# Mutations at the interface between a minibinder and an anti-sigma factor antagonist

A lone arginine stood among the leucines, isoleucines and serines of a largely helical site on the target, an anti-sigma factor antagonist from Bacteroidota. Such a side chain offers a partner both a charged tip and a long aliphatic stem. Facing the site was a three-helix minibinder of 64 residues.

Target sequence: MSFSTKKYDNYTLIVFSTDKLDAVVSPDLKAELVLINKGGEKNILIDLTSVKYCDSSGLSALLIGNRLCKEASGSFILSCLQASVQKLIVISQLDSVLTITPTLPEAIDLLFMEEIERDLDLGDLDD

Starting binder: PSRDFLFLLLFDNEDFREDYIFLIERLKEIIESDDVSPEDKPIVRELYKGIKEEFRDLLEKARS

Predicted starting complex, target first:
């Protein structure tokens, strides 16, 4: 059991319970991201508190989740990254692609701010 | 059992191939540039090797 999923009114939260996001976990995560997205949820938050190691398979899963949410006009936000995982994202230059906050409350706040911005952009389309 | 199968089925629709290709190309560019430190370049090389092997494996499974 590598992660759990909890649905809220405006987002789905994924919380890892294993210390590795690698090729053992990645296929299950990718399948879950697809199922969440096809079920109509466009907003996904991921809590990476427990994760100490990530490899290229893990990175591909995060990129897939990011693209699924962006194409649905939703948010994909990573939170609680340990230093080792943060470094991996920076040296692979994915910090310009992925949205990261230090804590889960900050990710929730950012999600709602992004939803407000998306709603305002729709209201301004005619101007 | 079916999560790997579901992923492989959706992978064959090319949507996720773009994410793999994006990561492969990004890591290749980093390795070829002077923008990453010498101590970090081996880490990027290992990521690049790993994602290419995974991509090849998935393409082979999608054809079987």
């Amino acid at each position: 059991m590598s992660f759990s999923t909890k649905k809220y009114d405006n987002y789905t939260l994924i919380v890892f319970s294993t210390d590795k996001l690698d090729a053992v976990v990645s296929p299950d995560l990718k399948a879950e991201l697809v199922l969440i997205n096809k079920g109509g949820e466009k907003n996904i938050l991921i809590d990476l508190t427990s994760v100490k190691y990530c490899d290229s398979s893990g990175l591909s899963a995060l990129l897939i989740g990011n693209r699924l949410c962006k194409e649905a006009s939703g948010s994909f936000i990573l939170s609680c990254l340990q230093a080792s995982v943060q470094k991996l994202i920076v040296i692979s230059q994915l910090d310009s692609v992925l949205t990261i906050t230090p804590t889960l409350p900050e990710a929730i706040d950012l999600l709602f701010m992004e939803e407000i911005e998306r709603d305002l952009d729709l209201g301004d389309l005619d101007d | 059992p079916s999560r790997d199968f579901l992923f492989l089925l959706l992978f064959d629709n090319e949507d996720f191939r773009e994410d793999y290709i994006f990561l492969i190309e990004r890591l290749k560019e980093i390795i070829e540039s002077d923008d990453v430190s010498p101590e970090d370049k081996p880490i990027v090389r290992e990521l690049y090797k790993g994602i290419k092997e995974e991509f090849r494996d998935l393409l082979e499974k999608a054809r079987s």

Nothing was measured in the laboratory: structures and outcomes alike were computed. Each mutant was made from, and compared with, the best design up to that point, called the current lead.

## R3V

R3V left predicted affinity essentially unchanged. In the binder's first helix, Arg3 had rested against target Asp28, whereas valine touched target Ala31. Binder Arg26 also gained a hydrogen bond to target Ser96, but the starting design remained the current lead.

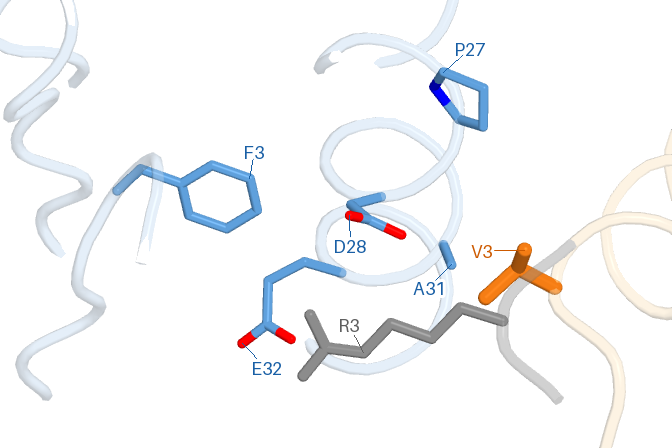
R3V is shown with the old side chain in gray, the new one in orange and target residues, including Asp28 and Ala31, in blue. These views use one predicted model apiece and draw its polar contacts as dashes; the text follows the consensus of the predictions, so the two can differ.

## Y20N/I43Q

The Y20N/I43Q mutant was predicted to bind far more weakly. In the second helix, Tyr20 had hydrogen-bonded to target Lys30 and lain against Ser60; asparagine offered only a hydrogen bond to that serine. In the third helix, Gln43 set a polar amide against target Leu88 and Ile91, where isoleucine had met Ile91. Losing the ring and placing a polar group on a hydrophobic surface were both plausible causes.

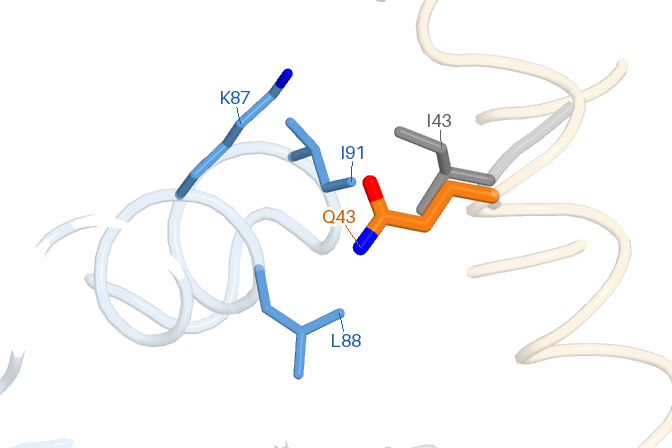
I43Q is shown beside target Lys87, Leu88 and Ile91.

## D15E

D15E scored on a par with the current lead and was not kept. Binder Asp15 had made a backbone hydrogen bond with target Arg67, while the longer glutamate lay along the arginine and formed a salt bridge. Ion pairs near solvent often yield little, since water already stabilizes both charges.

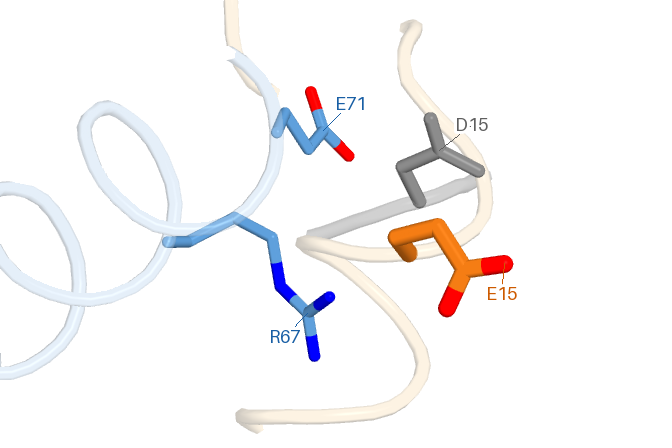
D15E appears with target Arg67 and Glu71, the old binder superimposed on the new pose.

## L10W/Y20Q

Predicted affinity decreased sharply with L10W/Y20Q. Binder Leu10 had touched target Val34, but the bulkier tryptophan met Ile64 instead, and glutamine kept neither of the tyrosine's contacts with target Lys30 and Ser60. This second large loss on replacing binder Tyr20 suggested that the ring mattered, although the tryptophan could also have been responsible.

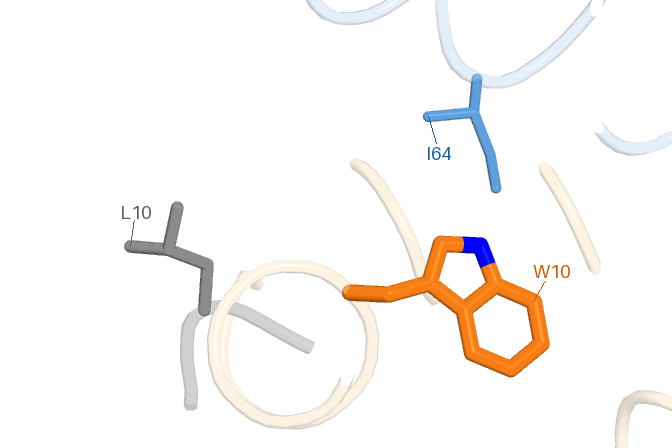
L10W appears with target Ile64, the old binder superimposed on the new pose.

## R26V

R26V made no appreciable difference to the score and was set aside. Arg26, in the binder's second helix, had donated a hydrogen bond to the backbone of target Gln93; valine simply leaned on that residue. The bond appeared dispensable, though contacts also shifted elsewhere, with binder Ile43 and Val44 leaving target Ile91.

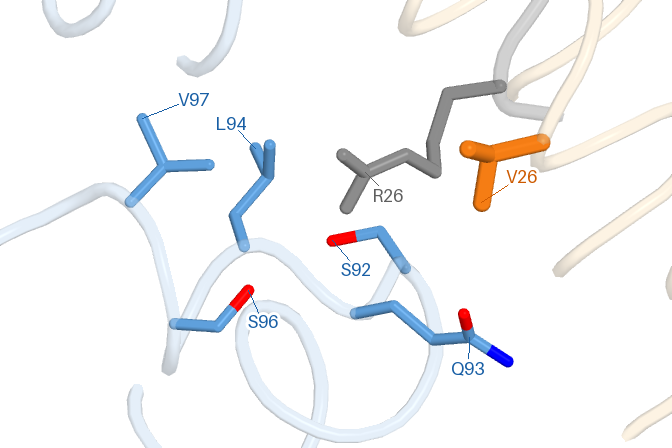
R26V is shown near target Ser92, Gln93 and Ser96.

## L23F

The L23F mutant was predicted to bind more tightly and became the current lead. From the middle of the second helix, Leu23 had contacted target Leu59, Ser60 and Leu63. Phenylalanine retained both leucines and exchanged the serine for target Leu94, so the larger ring probably filled this hydrophobic patch more completely. A hydrogen bond also formed between binder Asn13 and target Glu71, but it had appeared with D15E and R26V without benefit.

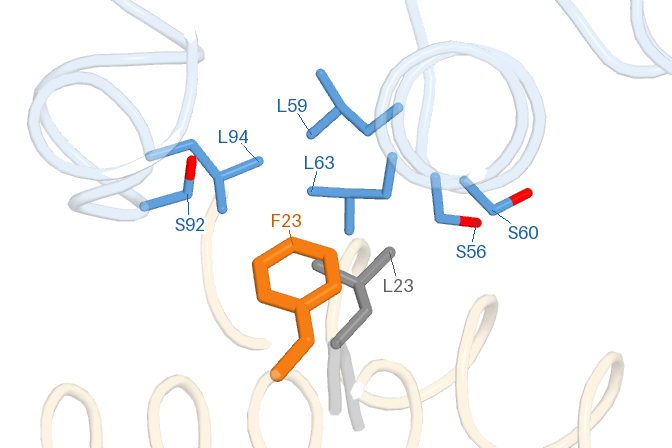
L23F is shown among target Leu59, Ser60, Leu63 and Leu94.

## R3V/I30H

R3V/I30H was far inferior by the score. Valine preserved the contact with target Pro27 that binder Arg3 made in the current lead. Late in the second helix, Ile30 had covered target Ser92 and Gln93; histidine gave up the serine and hydrogen-bonded to the backbone of target Ile91, which lost its contact with binder Asp40. Because R3V alone had been neutral in the starting design, the more polar histidine was the likelier cause.

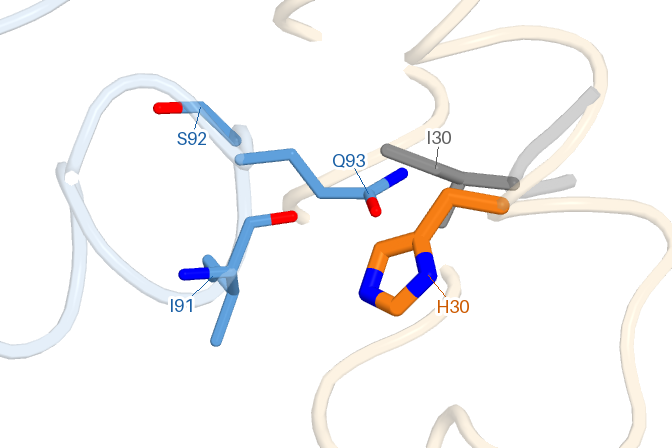
I30H is shown beside target Ile91, Ser92 and Gln93.

## D15E/R26I

With D15E/R26I, predicted affinity held steady, and the current lead stood. Binder Asp15 had been touching target Arg67 near the like-charged Glu71, and glutamate again added a salt bridge to the arginine. Binder Ile26 stayed against target Gln93 without the former hydrogen bonds to Gln93 and Ser96. The result agreed with the neutral single mutants at both positions.

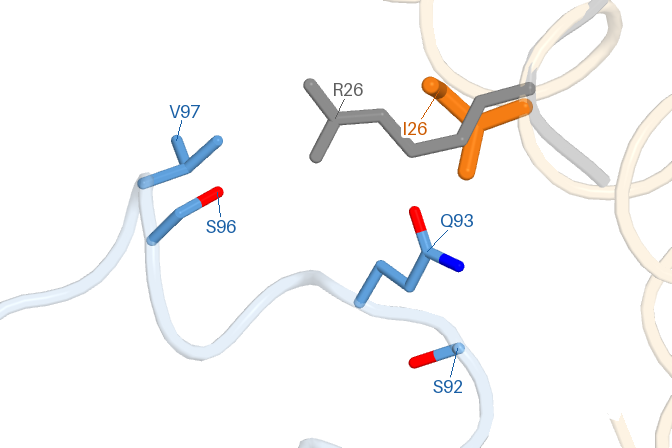
R26I is shown near target Ser92, Gln93, Ser96 and Val97.

## R26T/I51V

The R26T/I51V mutant was comparable by the score and was not adopted. Threonine, too, kept contact with target Gln93 while giving up the arginine's hydrogen bonds. In the third helix, Ile51 had only grazed target Ser56 and Ser60, and valine still brushed Ser56, so there was presumably little to lose.

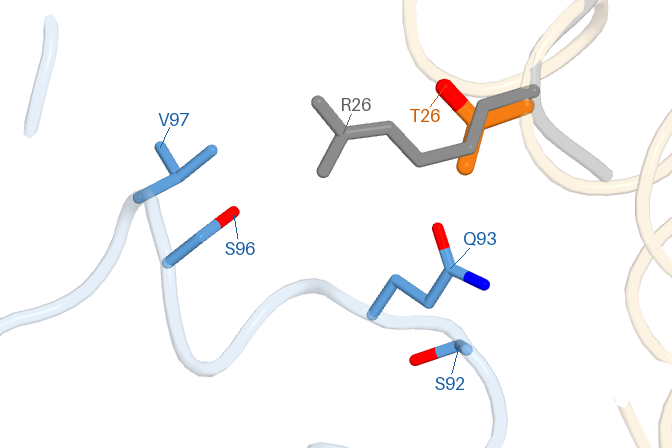
R26T is shown with target Ser92, Gln93, Ser96 and Val97.

## R3P/F22W

Predicted affinity increased with R3P/F22W, and both mutations joined L23F in the current lead. Binder Phe22 had lacked a persistent partner, whereas the larger tryptophan reached target Leu94 and Val97, extending the hydrophobic contact beside binder Phe23. Proline, which is often tolerated at the start of a helix, touched target Ala31 where arginine had touched Pro27. Either change could have helped, as neither was tested alone.

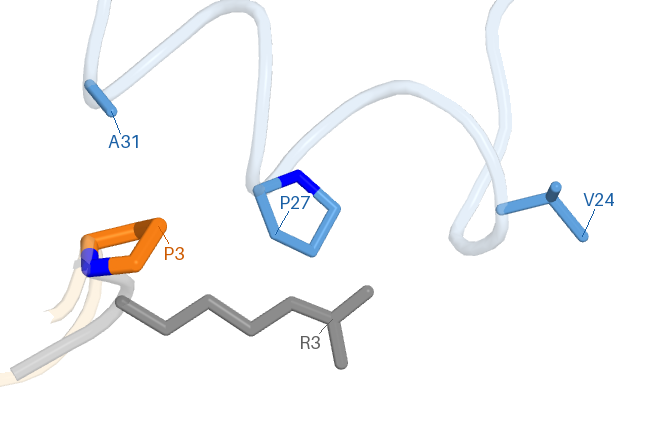
R3P is shown near target Val24, Pro27 and Ala31.

## S37D/E53A

S37D/E53A had no evident effect on predicted binding and was not retained. Binder position 37, in a loop, and position 53, in the third helix, had no lasting contact with the target before or after mutation.

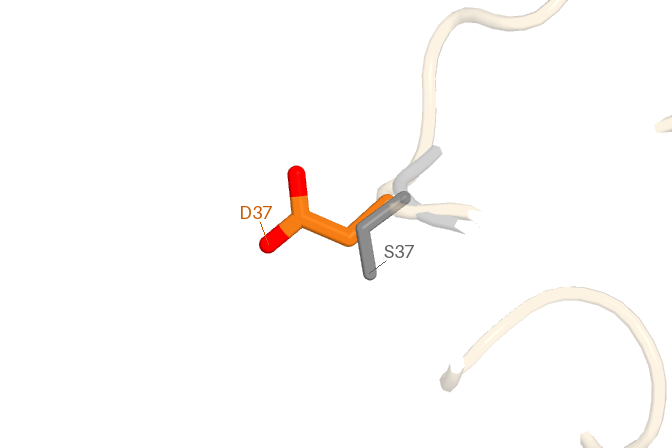
S37D is shown with no target residue close enough to draw.

## F23M

The F23M mutant was predicted to bind more weakly. Methionine still reached target Leu59, Leu63 and Leu94, but lost the contact with Ser92 that phenylalanine made in the current lead. Since leucine had also been inferior here, the patch seemed to prefer a broad, rigid ring to an aliphatic chain.

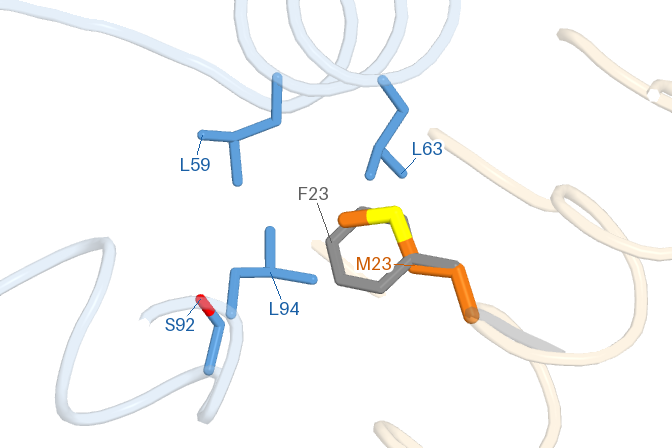
F23M is shown among target Leu59, Leu63, Ser92 and Leu94.

## D15P/R26T

D15P/R26T roughly matched the current lead by the score and did not replace it. Proline removed the aspartate's negative charge from beside target Glu71 and rested on both Glu71 and Arg67, while threonine touched target Gln93 without a hydrogen bond. Any relief of repulsion may have been offset in the first helix, where binder Phe7 and Leu10 lost their contacts.

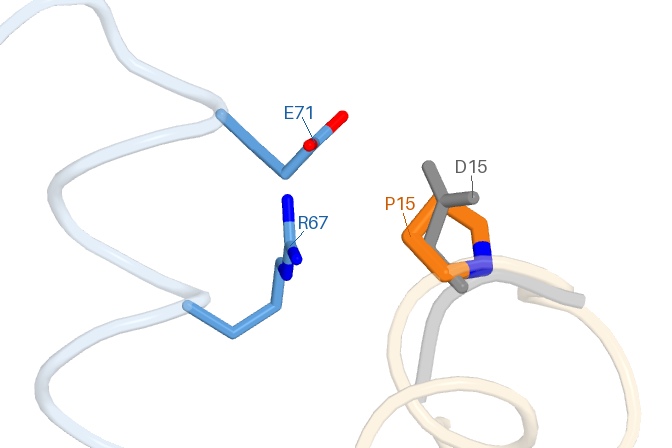
D15P is shown beside target Arg67 and Glu71.

## D15R

The charge reversal D15R left predicted affinity about where it had been and was not carried forward. Unlike aspartate, the new arginine formed a salt bridge with target Glu71, but it brought a like charge close to target Arg67. Next to this oppositely charged pair, either sign probably met both attraction and repulsion.

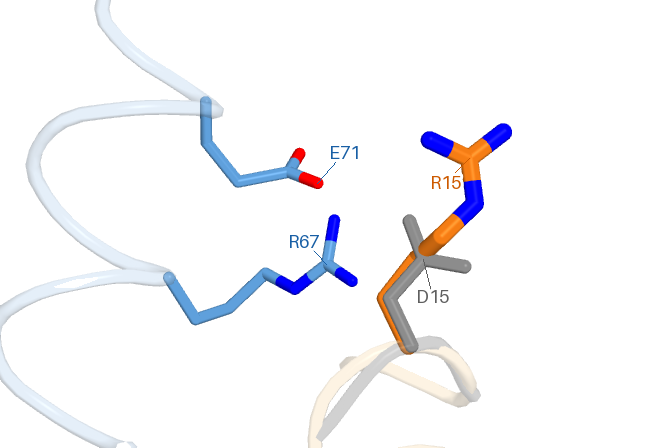
D15R is shown with target Arg67 and Glu71.

## L10V/R26T

L10V/R26T was neither superior nor inferior by the score, leaving the current lead in place. The shorter valine lost the leucine's contact with target Val34, and threonine again lay against target Gln93 without the arginine's hydrogen bond. Neither lost interaction appeared essential.

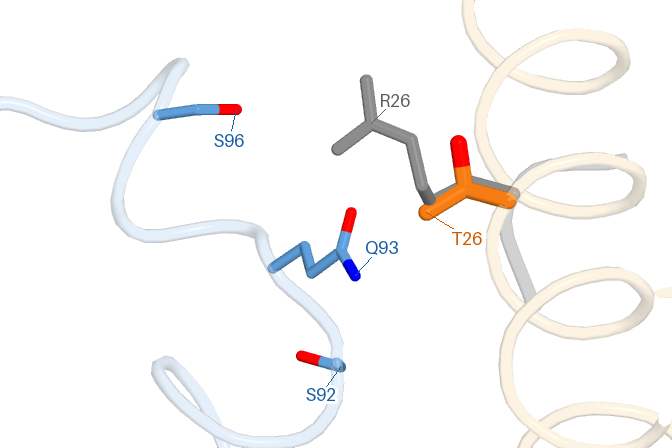
R26T is shown near target Ser92, Gln93 and Ser96.

## L47R

L47R caused a large decrease in predicted affinity. From the third helix, Leu47 had nestled among target Asp55, Ser56, Leu59 and Leu88. The mutant could not be placed reliably on the target, so its contacts were unknown. A long, charged side chain was probably hard to accommodate against the two leucines, even with an aspartate nearby.

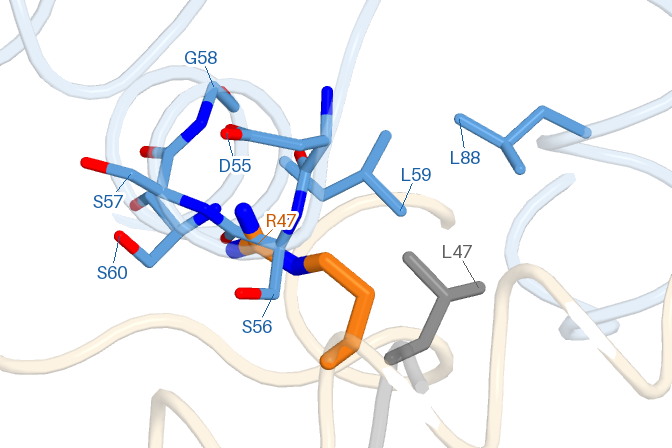
L47R appears with target Asp55, Ser56, Leu59 and Leu88, the mutant superimposed on the earlier design's pose.

## W22V/L47V

The W22V/L47V mutant was predicted to bind much more weakly. Binder Val22 no longer reached target Leu94 or Val97, and binder Val47 kept target Ser56 and Leu59 but lost Asp55 and Leu88. Binder Phe23 also parted from target Leu59. Shrinking both side chains likely left the hydrophobic interface underfilled, though their shares of the loss could not be separated.

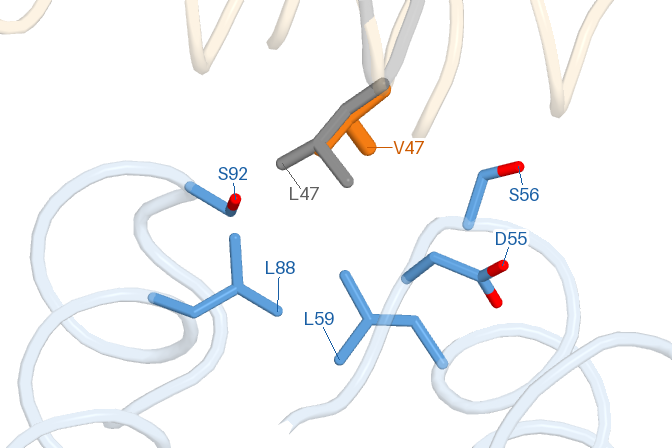
L47V is shown among target Asp55, Ser56, Leu59 and Leu88.

## N13R

N13R was inferior by the score. Asn13, in a binder loop, had no stable partner in the current lead, and arginine gained a salt bridge with target Glu71. However, binder Asp15 left target Arg67, binder Phe23 left target Ser92, and binder Arg26 lost its hydrogen bond. A shift in the pose may have outweighed the new ion pair, but the contacts did not settle the cause.

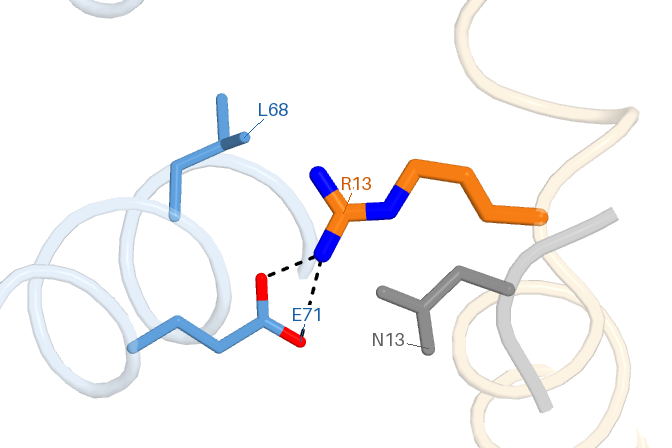
N13R is shown beside target Leu68 and Glu71.

## The resulting design and the preferences of the site

The best design overall carried R3P/F22W/L23F. It was predicted to bind more tightly than the starting binder, and its interface was modelled with confidence.

Final binder: PSPDFLFLLLFDNEDFREDYIWFIERLKEIIESDDVSPEDKPIVRELYKGIKEEFRDLLEKARS

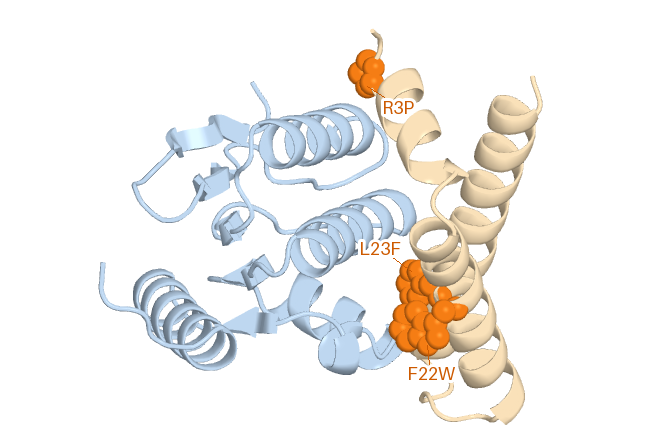
The final complex is shown with the target in pale blue, the binder in pale orange and the side chains that differ from the start as orange spheres.

The predictions favored ample hydrophobic side chains over the target's leucine-rich surface. On the binder, this meant phenylalanine at position 23, against target Leu59, Leu63 and Leu94, and leucine at 47, against target Leu59 and Leu88. With less certainty, because the evidence came from paired mutations, they favored tryptophan at 22, proline at 3, tyrosine at 20 and isoleucine at 30 and 43.

Binder positions 15 and 26 tolerated varied chemistry, and added salt bridges to target Arg67 or Glu71 brought no predicted gain. The changes to avoid were arginine at 47 or 13, an aliphatic chain in place of the ring at 23 and, more tentatively, smaller or more polar side chains at 20, 22, 30, 43 and 47.